Scientist: The target is a ribbon-helix-helix CopG domain-containing protein from Bacillales, possibly just one domain of it, and the binder is an 80-residue minibinder.

Target sequence: MKEQTFTSFEQYEEYLRNKMIYKAKRKGLEGEGLAEYLKKHENDAARIWKENDLQKWLEKDGYVTIAVWRDETGQRKIGRGRPKKPEGQKLKHSIHVRLDEEMFKKLNHFCQEKKVDVSEAIRILIHNL

Starting binder: GYHRYFLFSELLDEIEDTLDELKNLSSKISIKEIRKKFREFLKELESEARKYGVPEDYLKKALKEARKMFKELIKKIKSQ

Computed backbone of the complex, before any changes:
């Protein structure tokens, strides 16, 4: 079991959609059968998000970290491979910054504690401004 | 504070996925081998869940559900 961090509902929705695609393929579903399976489950992300009150935590913290067994591509995490990052949200802007040694150490400590990379860490910090 | 959410749906999805794998193998391997693979999966699930700190009530509920679903799978395989 691993963790995935989401900074939006749309990222979670894409994660779950990719998992449903993977599950459908394992059931041997193709074409119309695959489309019907995805439609049947199209509201699962919204239901789970609401039932677990995750929007409240997203608004409070700027992120939600969920314990997961599969990455955003649907691949199993148990005892195998490196997890992939969520790819659901397209990011349009980049920044370049220089940090003094103290700032750099604090940022790395935050990344290690939250189990996120630097890009996600910065997005979390911005959400909490 | 760092906070990690354990969703029972995630654990249940993993169990269902594994049972689908075993169902797909049922035409290629014996029921004895399917039971062995299921036992191996439960050991891995339990070990990983405890290492990661999954709440014990979630784990107990998931293991109970997994065994129930596996029993139904075996019945279906034998009725074919």
């Amino acid at each position: 079991m691993k963790e995935q961090t989401f900074t939006s509902f749309e990222q979670y929705e894409e994660y779950l959609r990719n998992k449903m695609i993977y599950k459908a393929k394992r059931k041997g579903l193709e074409g119309e059968g695959l489309a019907e399976y995805l439609k049947k489950h199209e509201n699962d992300a919204a239901r789970i998000w609401k039932e677990n009150d995750l929007q409240k935590w997203l608004e409070k913290d700027g992120y939600v970290t969920i314990a997961v067994w599969r990455d955003e591509t649907g691949q199993r995490k148990i005892g195998r491979g490196r997890p992939k990052k969520p790819e659901g949200q397209k990011l349009k802007h980049s920044i370049h910054v220089r940090l003094d040694e103290e700032m750099f150490k604090k940022l790395n400590h935050f990344c290690q504690e939250k189990k996120v990379d630097v890009s996600e860490a910065i997005r979390i910090l911005i959400h909490n401004l | 504070g760092y906070h990690r959410y354990f969703l029972f749906s995630e654990l249940l999805d993993e169990i269902e996925d594994t049972l689908d794998e075993l169902k797909n193998l049922s035409s290629k391997i014996s029921i004895k081998e399917i039971r062995k693979k299921f036992r191996e999966f439960l050991k891995e699930l339990e070990s990983e869940a405890r290492k990661y700190g999954v709440p014990e009530d979630y784990l107990k509920k998931a293991l109970k559900e997994a065994r129930k679903m596996f029993k139904e799978l075996i019945k279906k395989i034998k009725s074919q």

What is the site like?

Colleague: It combines a strand around the target's Thr65 and Ala67, a loop carrying Trp69, and a basic patch including Lys19, Lys23, Arg26, Arg70 and Arg76. The binder's opening loop pairs with the strand, its first helix faces the basic patch, and its second lies against Trp69. All structures and outcomes here are computed, not measured, and could be mistaken.

Scientist: Characterise the binding outcome of R4K+L7F.

Colleague: Impaired binding is predicted. In the binder's opening loop, Arg4 forms a salt bridge with target Glu3 and rests on Ala67, while Leu7 touches target Asn52 and Ile66. The variant cannot be placed reliably, so its contacts are unknown and either change could be responsible.

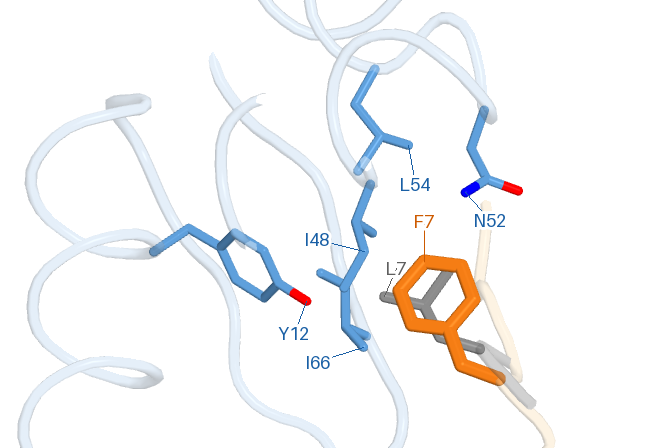
L7F beside target Ile48, Asn52 and Ile66, with the old side chain gray, the new one orange and target residues blue. Each close-up shows one of several predicted models, with close polar atoms joined by dashes; some don't hold up in repeat predictions, and the text doesn't count them.

Scientist: Is L7F+E44P deleterious to binding?

Colleague: Yes, by prediction, and again the binding position is uncertain. Binder Glu44 has no consistent target contact, but proline could disrupt the second helix, where it sits. Phenylalanine may also be too bulky at position 7, though it is not tested alone.

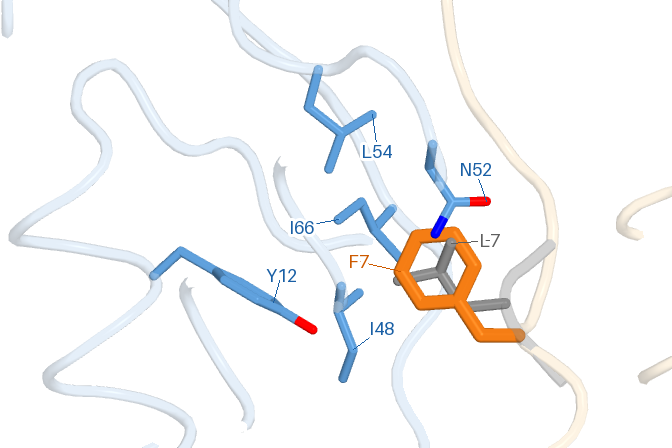
L7F among target Tyr12, Ile48, Asn52, Leu54 and Ile66.

Scientist: Does binding get worse or better with Y5F+L7R?

Colleague: Worse, the prediction says. Binder Phe5 keeps the tyrosine's backbone hydrogen bonds to the strand and its packing on target Leu54, Trp57 and Val64. Arg7 leaves target Asn52 and Ile66 for Ile48, and binder Glu10 loses target Tyr15, despite new contacts elsewhere. A charge may suit this largely nonpolar spot poorly. The starting design remains the incumbent.

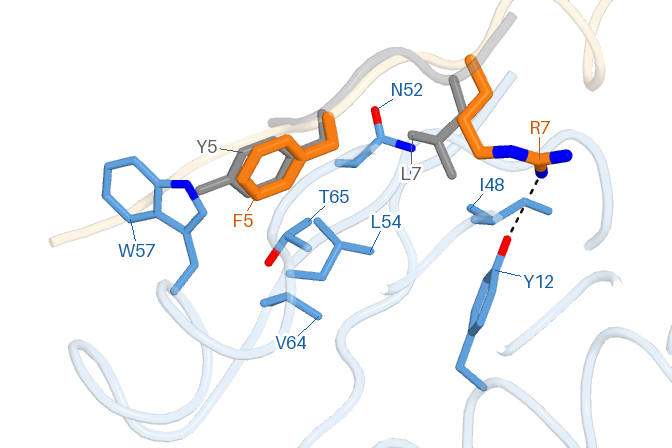
Y5F+L7R with target Ile48, Asn52, Leu54, Trp57 and Val64.

Scientist: Does L45F outperform the incumbent?

Colleague: It does in the predictions, and is carried forward. This second-helix position lies against target Trp69 as either leucine or phenylalanine, and the ring may offer a broader surface in this setting. Binder Glu10 also gains packing on target Val68, and binder Glu21 a salt bridge to target Arg70.

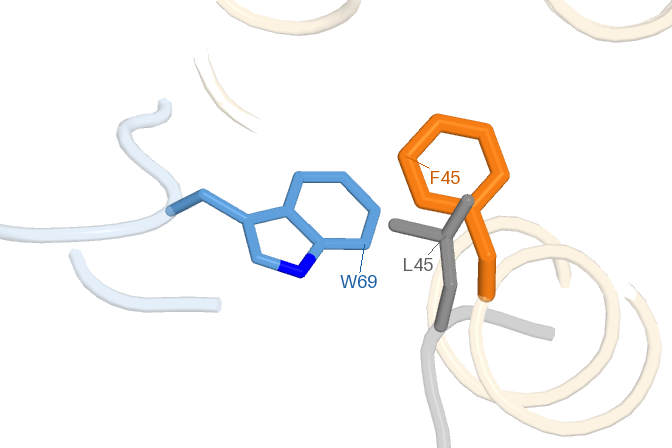
L45F next to target Trp69.

Scientist: Is Y5I+E10K a stronger binder than the incumbent, or a weaker one?

Colleague: A far weaker one, as modelled, with no trustworthy placement. It replaces binder Tyr5 at the strand, and Glu10 in the first helix, which hydrogen-bonds to target Tyr15 and pairs with Lys19. Putting a positive charge beside that lysine is a plausible cause, but the changes cannot be separated.

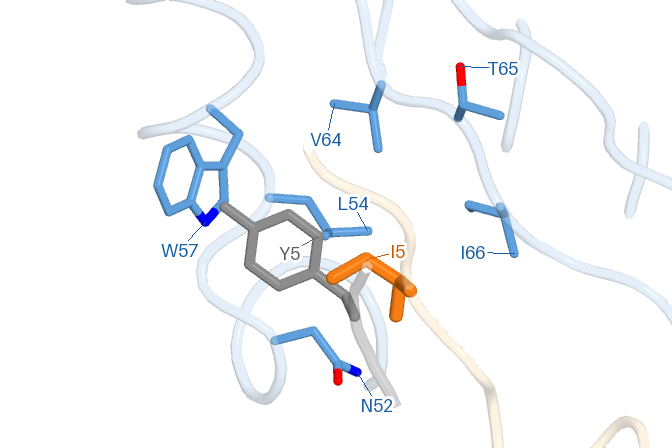
Y5I near target Leu54, Trp57, Val64 and Thr65.

Scientist: What is the outcome of E48V+V54G?

Colleague: Predicted binding is greatly impaired. Binder Glu48, in the second helix, hydrogen-bonds to the backbone of target Met1 and leans on Trp69; binder Val54, in the following loop, touches Met1. No dependable pose emerges, but a valine side chain cannot make that bond and glycine has none to pack, so both could loosen this corner.

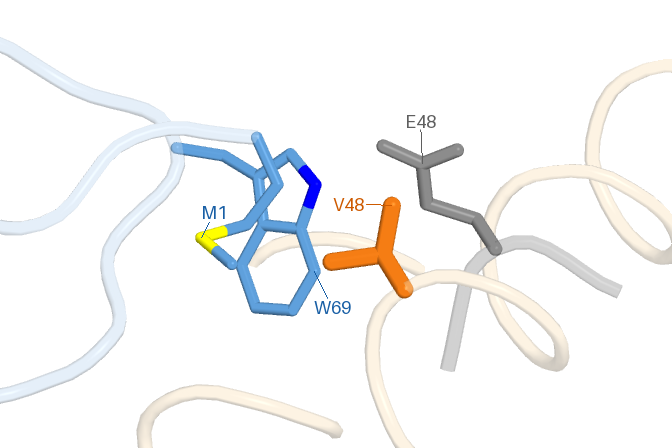
E48V with target Met1 and Trp69.

Scientist: Is L7V+D17E deleterious?

Colleague: Yes, it is expected to be. Binder Val7 keeps target Ile66 but trades Asn52 for Ile48. In the first helix, Glu17 retains the aspartate's salt bridges to target Arg26 and Arg70 but loses Lys23, while binder Glu14 and Glu21 lose their bridges to Arg70. The longer acid may unsettle this network, although the valine could also contribute.

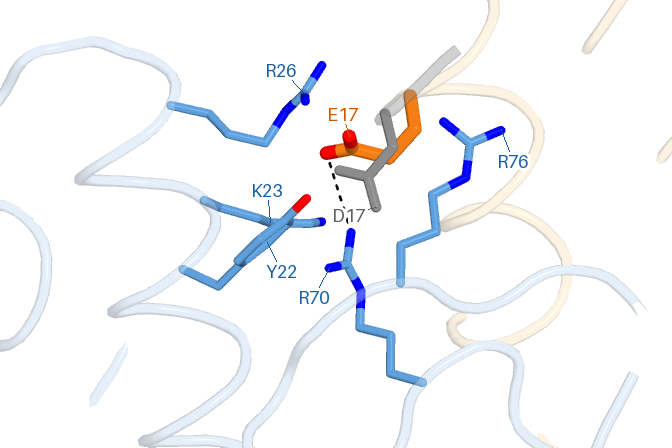
D17E facing target Lys23, Arg26, Arg70 and Arg76.

Scientist: Does Y5T+Y58M make binding worse or better?

Colleague: Better, according to the prediction, so it becomes the incumbent. Binder Thr5 keeps the backbone hydrogen bonds to target Thr65 and Ala67 but gives up the ring's packing. Position 58, in the third helix, has no lasting target contact before or after. The contacts do not explain the gain, though they suggest the strand pairing needs no aromatic ring.

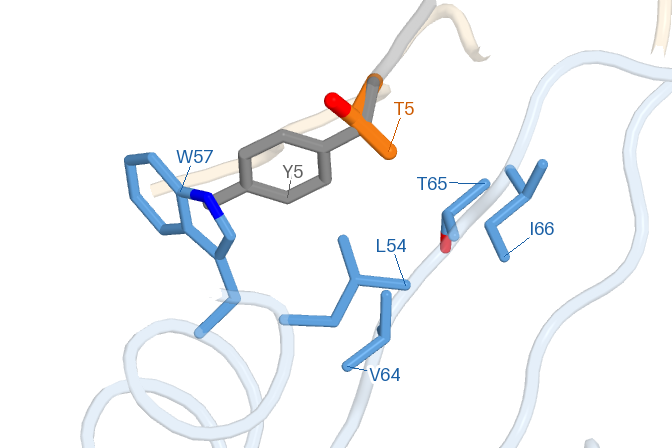
Y5T beside target Leu54, Trp57, Val64, Thr65 and Ile66.

Scientist: Is it correct that E10H outperforms the incumbent?

Colleague: No, it is predicted to underperform. Binder Glu10 engages target Tyr15, Val68 and Lys19, whereas His10 turns to Tyr12, hydrogen-bonding and packing there. A mostly neutral histidine cannot replace the salt bridge to Lys19. With the earlier lysine variant, this suggests the position wants an acid.

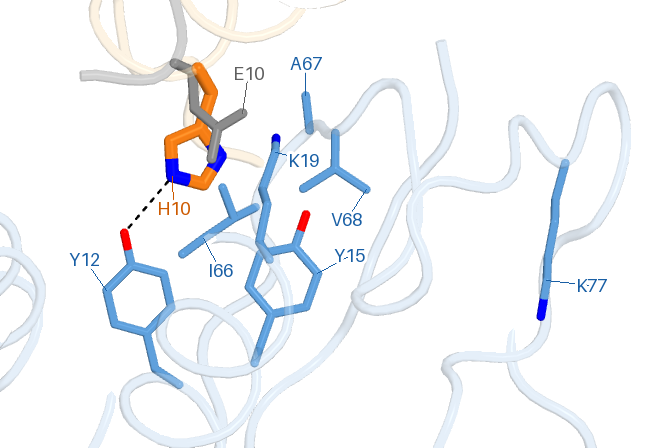
E10H among target Tyr12, Tyr15, Lys19 and Val68.

Scientist: Which describes E21Q, a stronger binder or a weaker one?

Colleague: Neither; predicted binding is about equal, and the incumbent stays. Further along the binder's first helix, Gln21 still rests on target Arg26 but loses the glutamate's salt bridges to Arg26 and Arg76. This charge seems dispensable, perhaps because neighbouring binder acids already pair with those arginines.

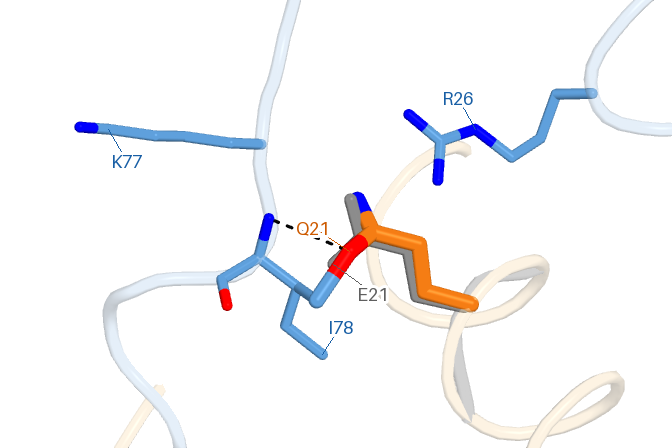
E21Q near target Arg26, with the old binder laid onto the new pose.

Scientist: Characterise the outcome of L7V+E48D.

Colleague: Computed binding is impaired. Binder Val7 keeps target Ile66 and picks up Ile48, but loses Asn52 and Leu54. Binder Asp48 preserves the hydrogen bonds to target Met1 and Trp69, yet no longer packs against either. Both side chains are shorter, so lost reach is a reasonable inference, without singling one out.

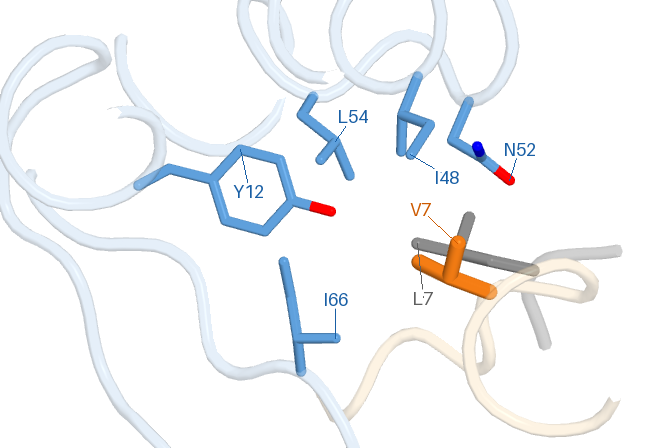
L7V with target Ile48, Asn52, Leu54 and Ile66.

Scientist: Is L11H+Y52M deleterious to binding?

Colleague: No, it is predicted to be advantageous, and both changes are kept. In the binder's first helix, His11 retains the leucine's packing on target Trp69, adds a hydrogen bond to it and reaches Met1. In the second helix, Met52 keeps target Met1 and adds Lys2. A polar ring and a flexible side chain may fit this corner more closely, though the credit cannot be divided.

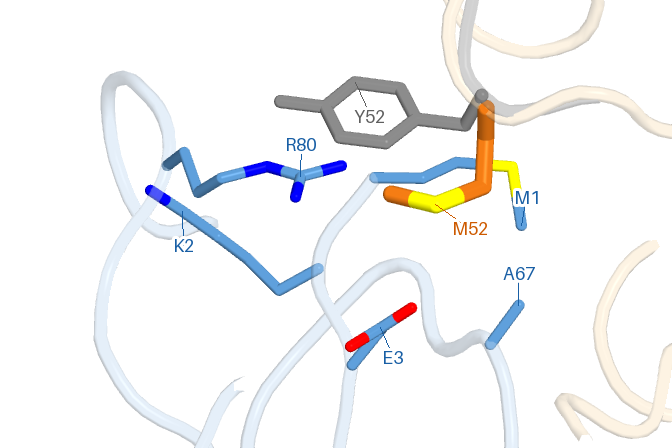
Y52M near target Met1, Lys2 and Glu3, with the old binder laid onto the new pose.

Scientist: Does binding get worse or better with F6H+F45L?

Colleague: Better, as computed, making this the incumbent. In the opening loop, binder His6 only grazes target Ala67, where phenylalanine packs. Restored Leu45 contacts target Ile78 as well as Trp69, and the first helix gains contacts with target Lys23 and the Trp69 backbone. Since phenylalanine is favored at 45 earlier, either the preference depends on its surroundings or His6 outweighs a cost.

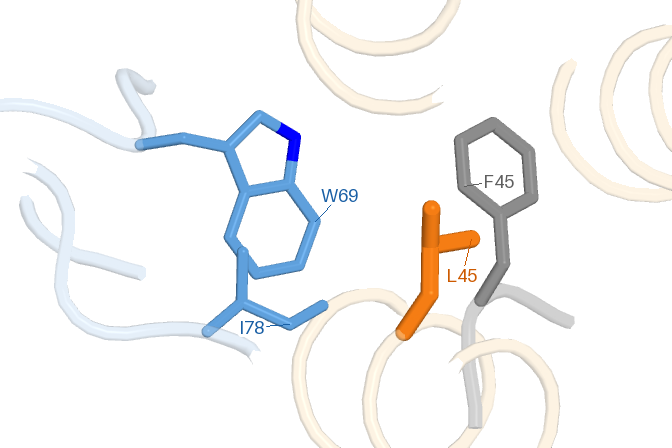
F45L beside target Trp69 and Ile78.

Scientist: Does S9N+E14Y outperform the incumbent?

Colleague: No, it falls far short in the predictions. Both changes lie in the binder's first helix. Asn9 sits against target Ile48, which serine hardly reaches. Tyr14 keeps target Trp69 but loses the glutamate's salt bridges to Arg70 and Arg76 and its backbone hydrogen bond with Arg76. Removing that acid is the likelier cause, though it is not isolated.

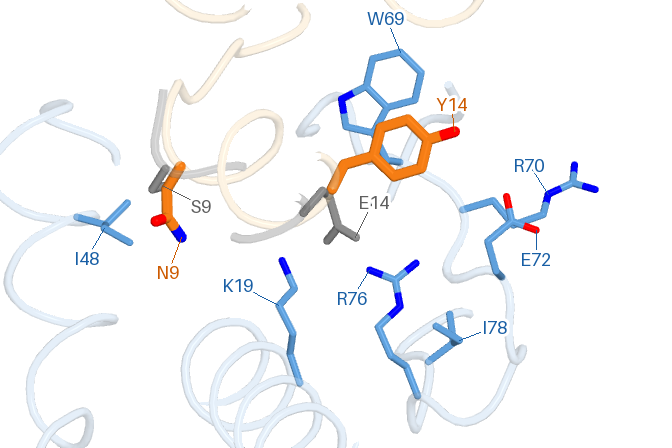
S9N+E14Y with target Ile48, Trp69, Arg70 and Arg76.

Scientist: Is D13T+D20F a stronger binder or a weaker one?

Colleague: A much weaker one is predicted. On the same helix, binder Thr13 still touches target Lys19, but the aspartate's salt bridges to Lys19 and Lys23 disappear. Binder Phe20 rests on target Lys27 without the former salt bridge, and loses Arg26. Packing alone apparently cannot replace charge pairing on this basic surface.

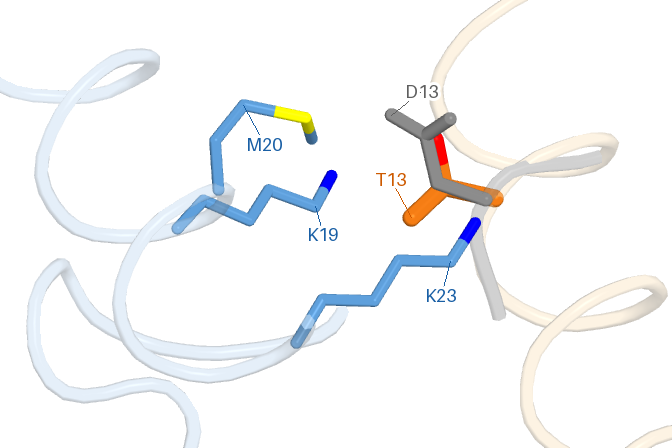
D13T facing target Lys19, Met20 and Lys23.

Scientist: What is the binding outcome of Y2F?

Colleague: Impaired, by prediction. In the opening loop, binder Tyr2 hydrogen-bonds to target Glu3. Phe2 still packs there and adds target Thr65, but lacks the hydroxyl for that bond, which probably explains the loss. Binder Asp17 also loses its bridge to target Arg76.

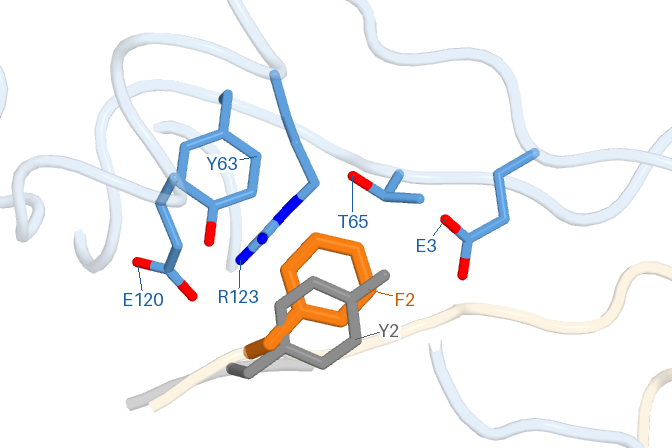
Y2F near target Glu3 and Thr65, with the old binder laid onto the new pose.

Scientist: Which design is best overall?

Colleague: The one carrying Y5T+F6H+L11H+Y52M+Y58M, with position 45 back to leucine. It is predicted to bind far better than the start, and its interface is modelled with confidence.

Final binder: GYHRTHLFSEHLDEIEDTLDELKNLSSKISIKEIRKKFREFLKELESEARKMGVPEDMLKKALKEARKMFKELIKKIKSQ

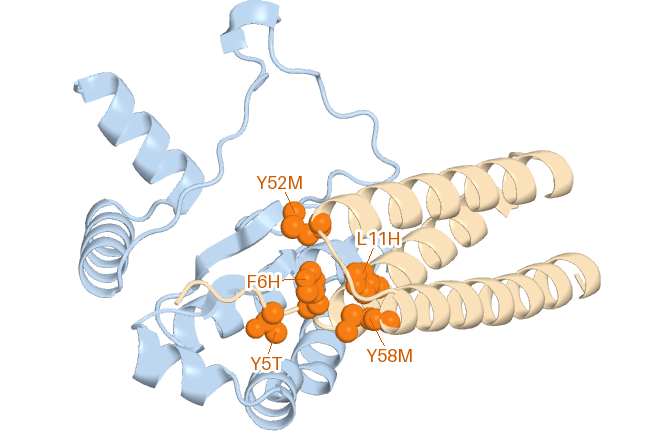
The whole final complex, with the target pale blue, the binder pale orange and side chains that differ from the start as orange spheres.

Scientist: What does this target want from a binder?

Colleague: The predictions favor an acidic first helix, with binder Glu10, Asp13, Glu14, Asp17 and Asp20 facing the target's lysines and arginines. Position 21 tolerates a neutral amide.

In the opening loop, they favor backbone pairing with the target's strand through position 5, where threonine suffices, and Tyr2 and Arg4 engaging target Glu3. Leucine looks safest at 7: every larger, smaller or charged replacement fares worse, though always alongside another change.

Around target Met1 and Trp69, they favor close packing with some hydrogen bonding, from binder His11, Glu48, Met52, Val54 and a hydrophobic residue at 45. They disfavor removing the central acids, dropping the hydroxyl at 2 and, less certainly, lengthening Asp17, shortening Glu48 or putting proline in the second helix.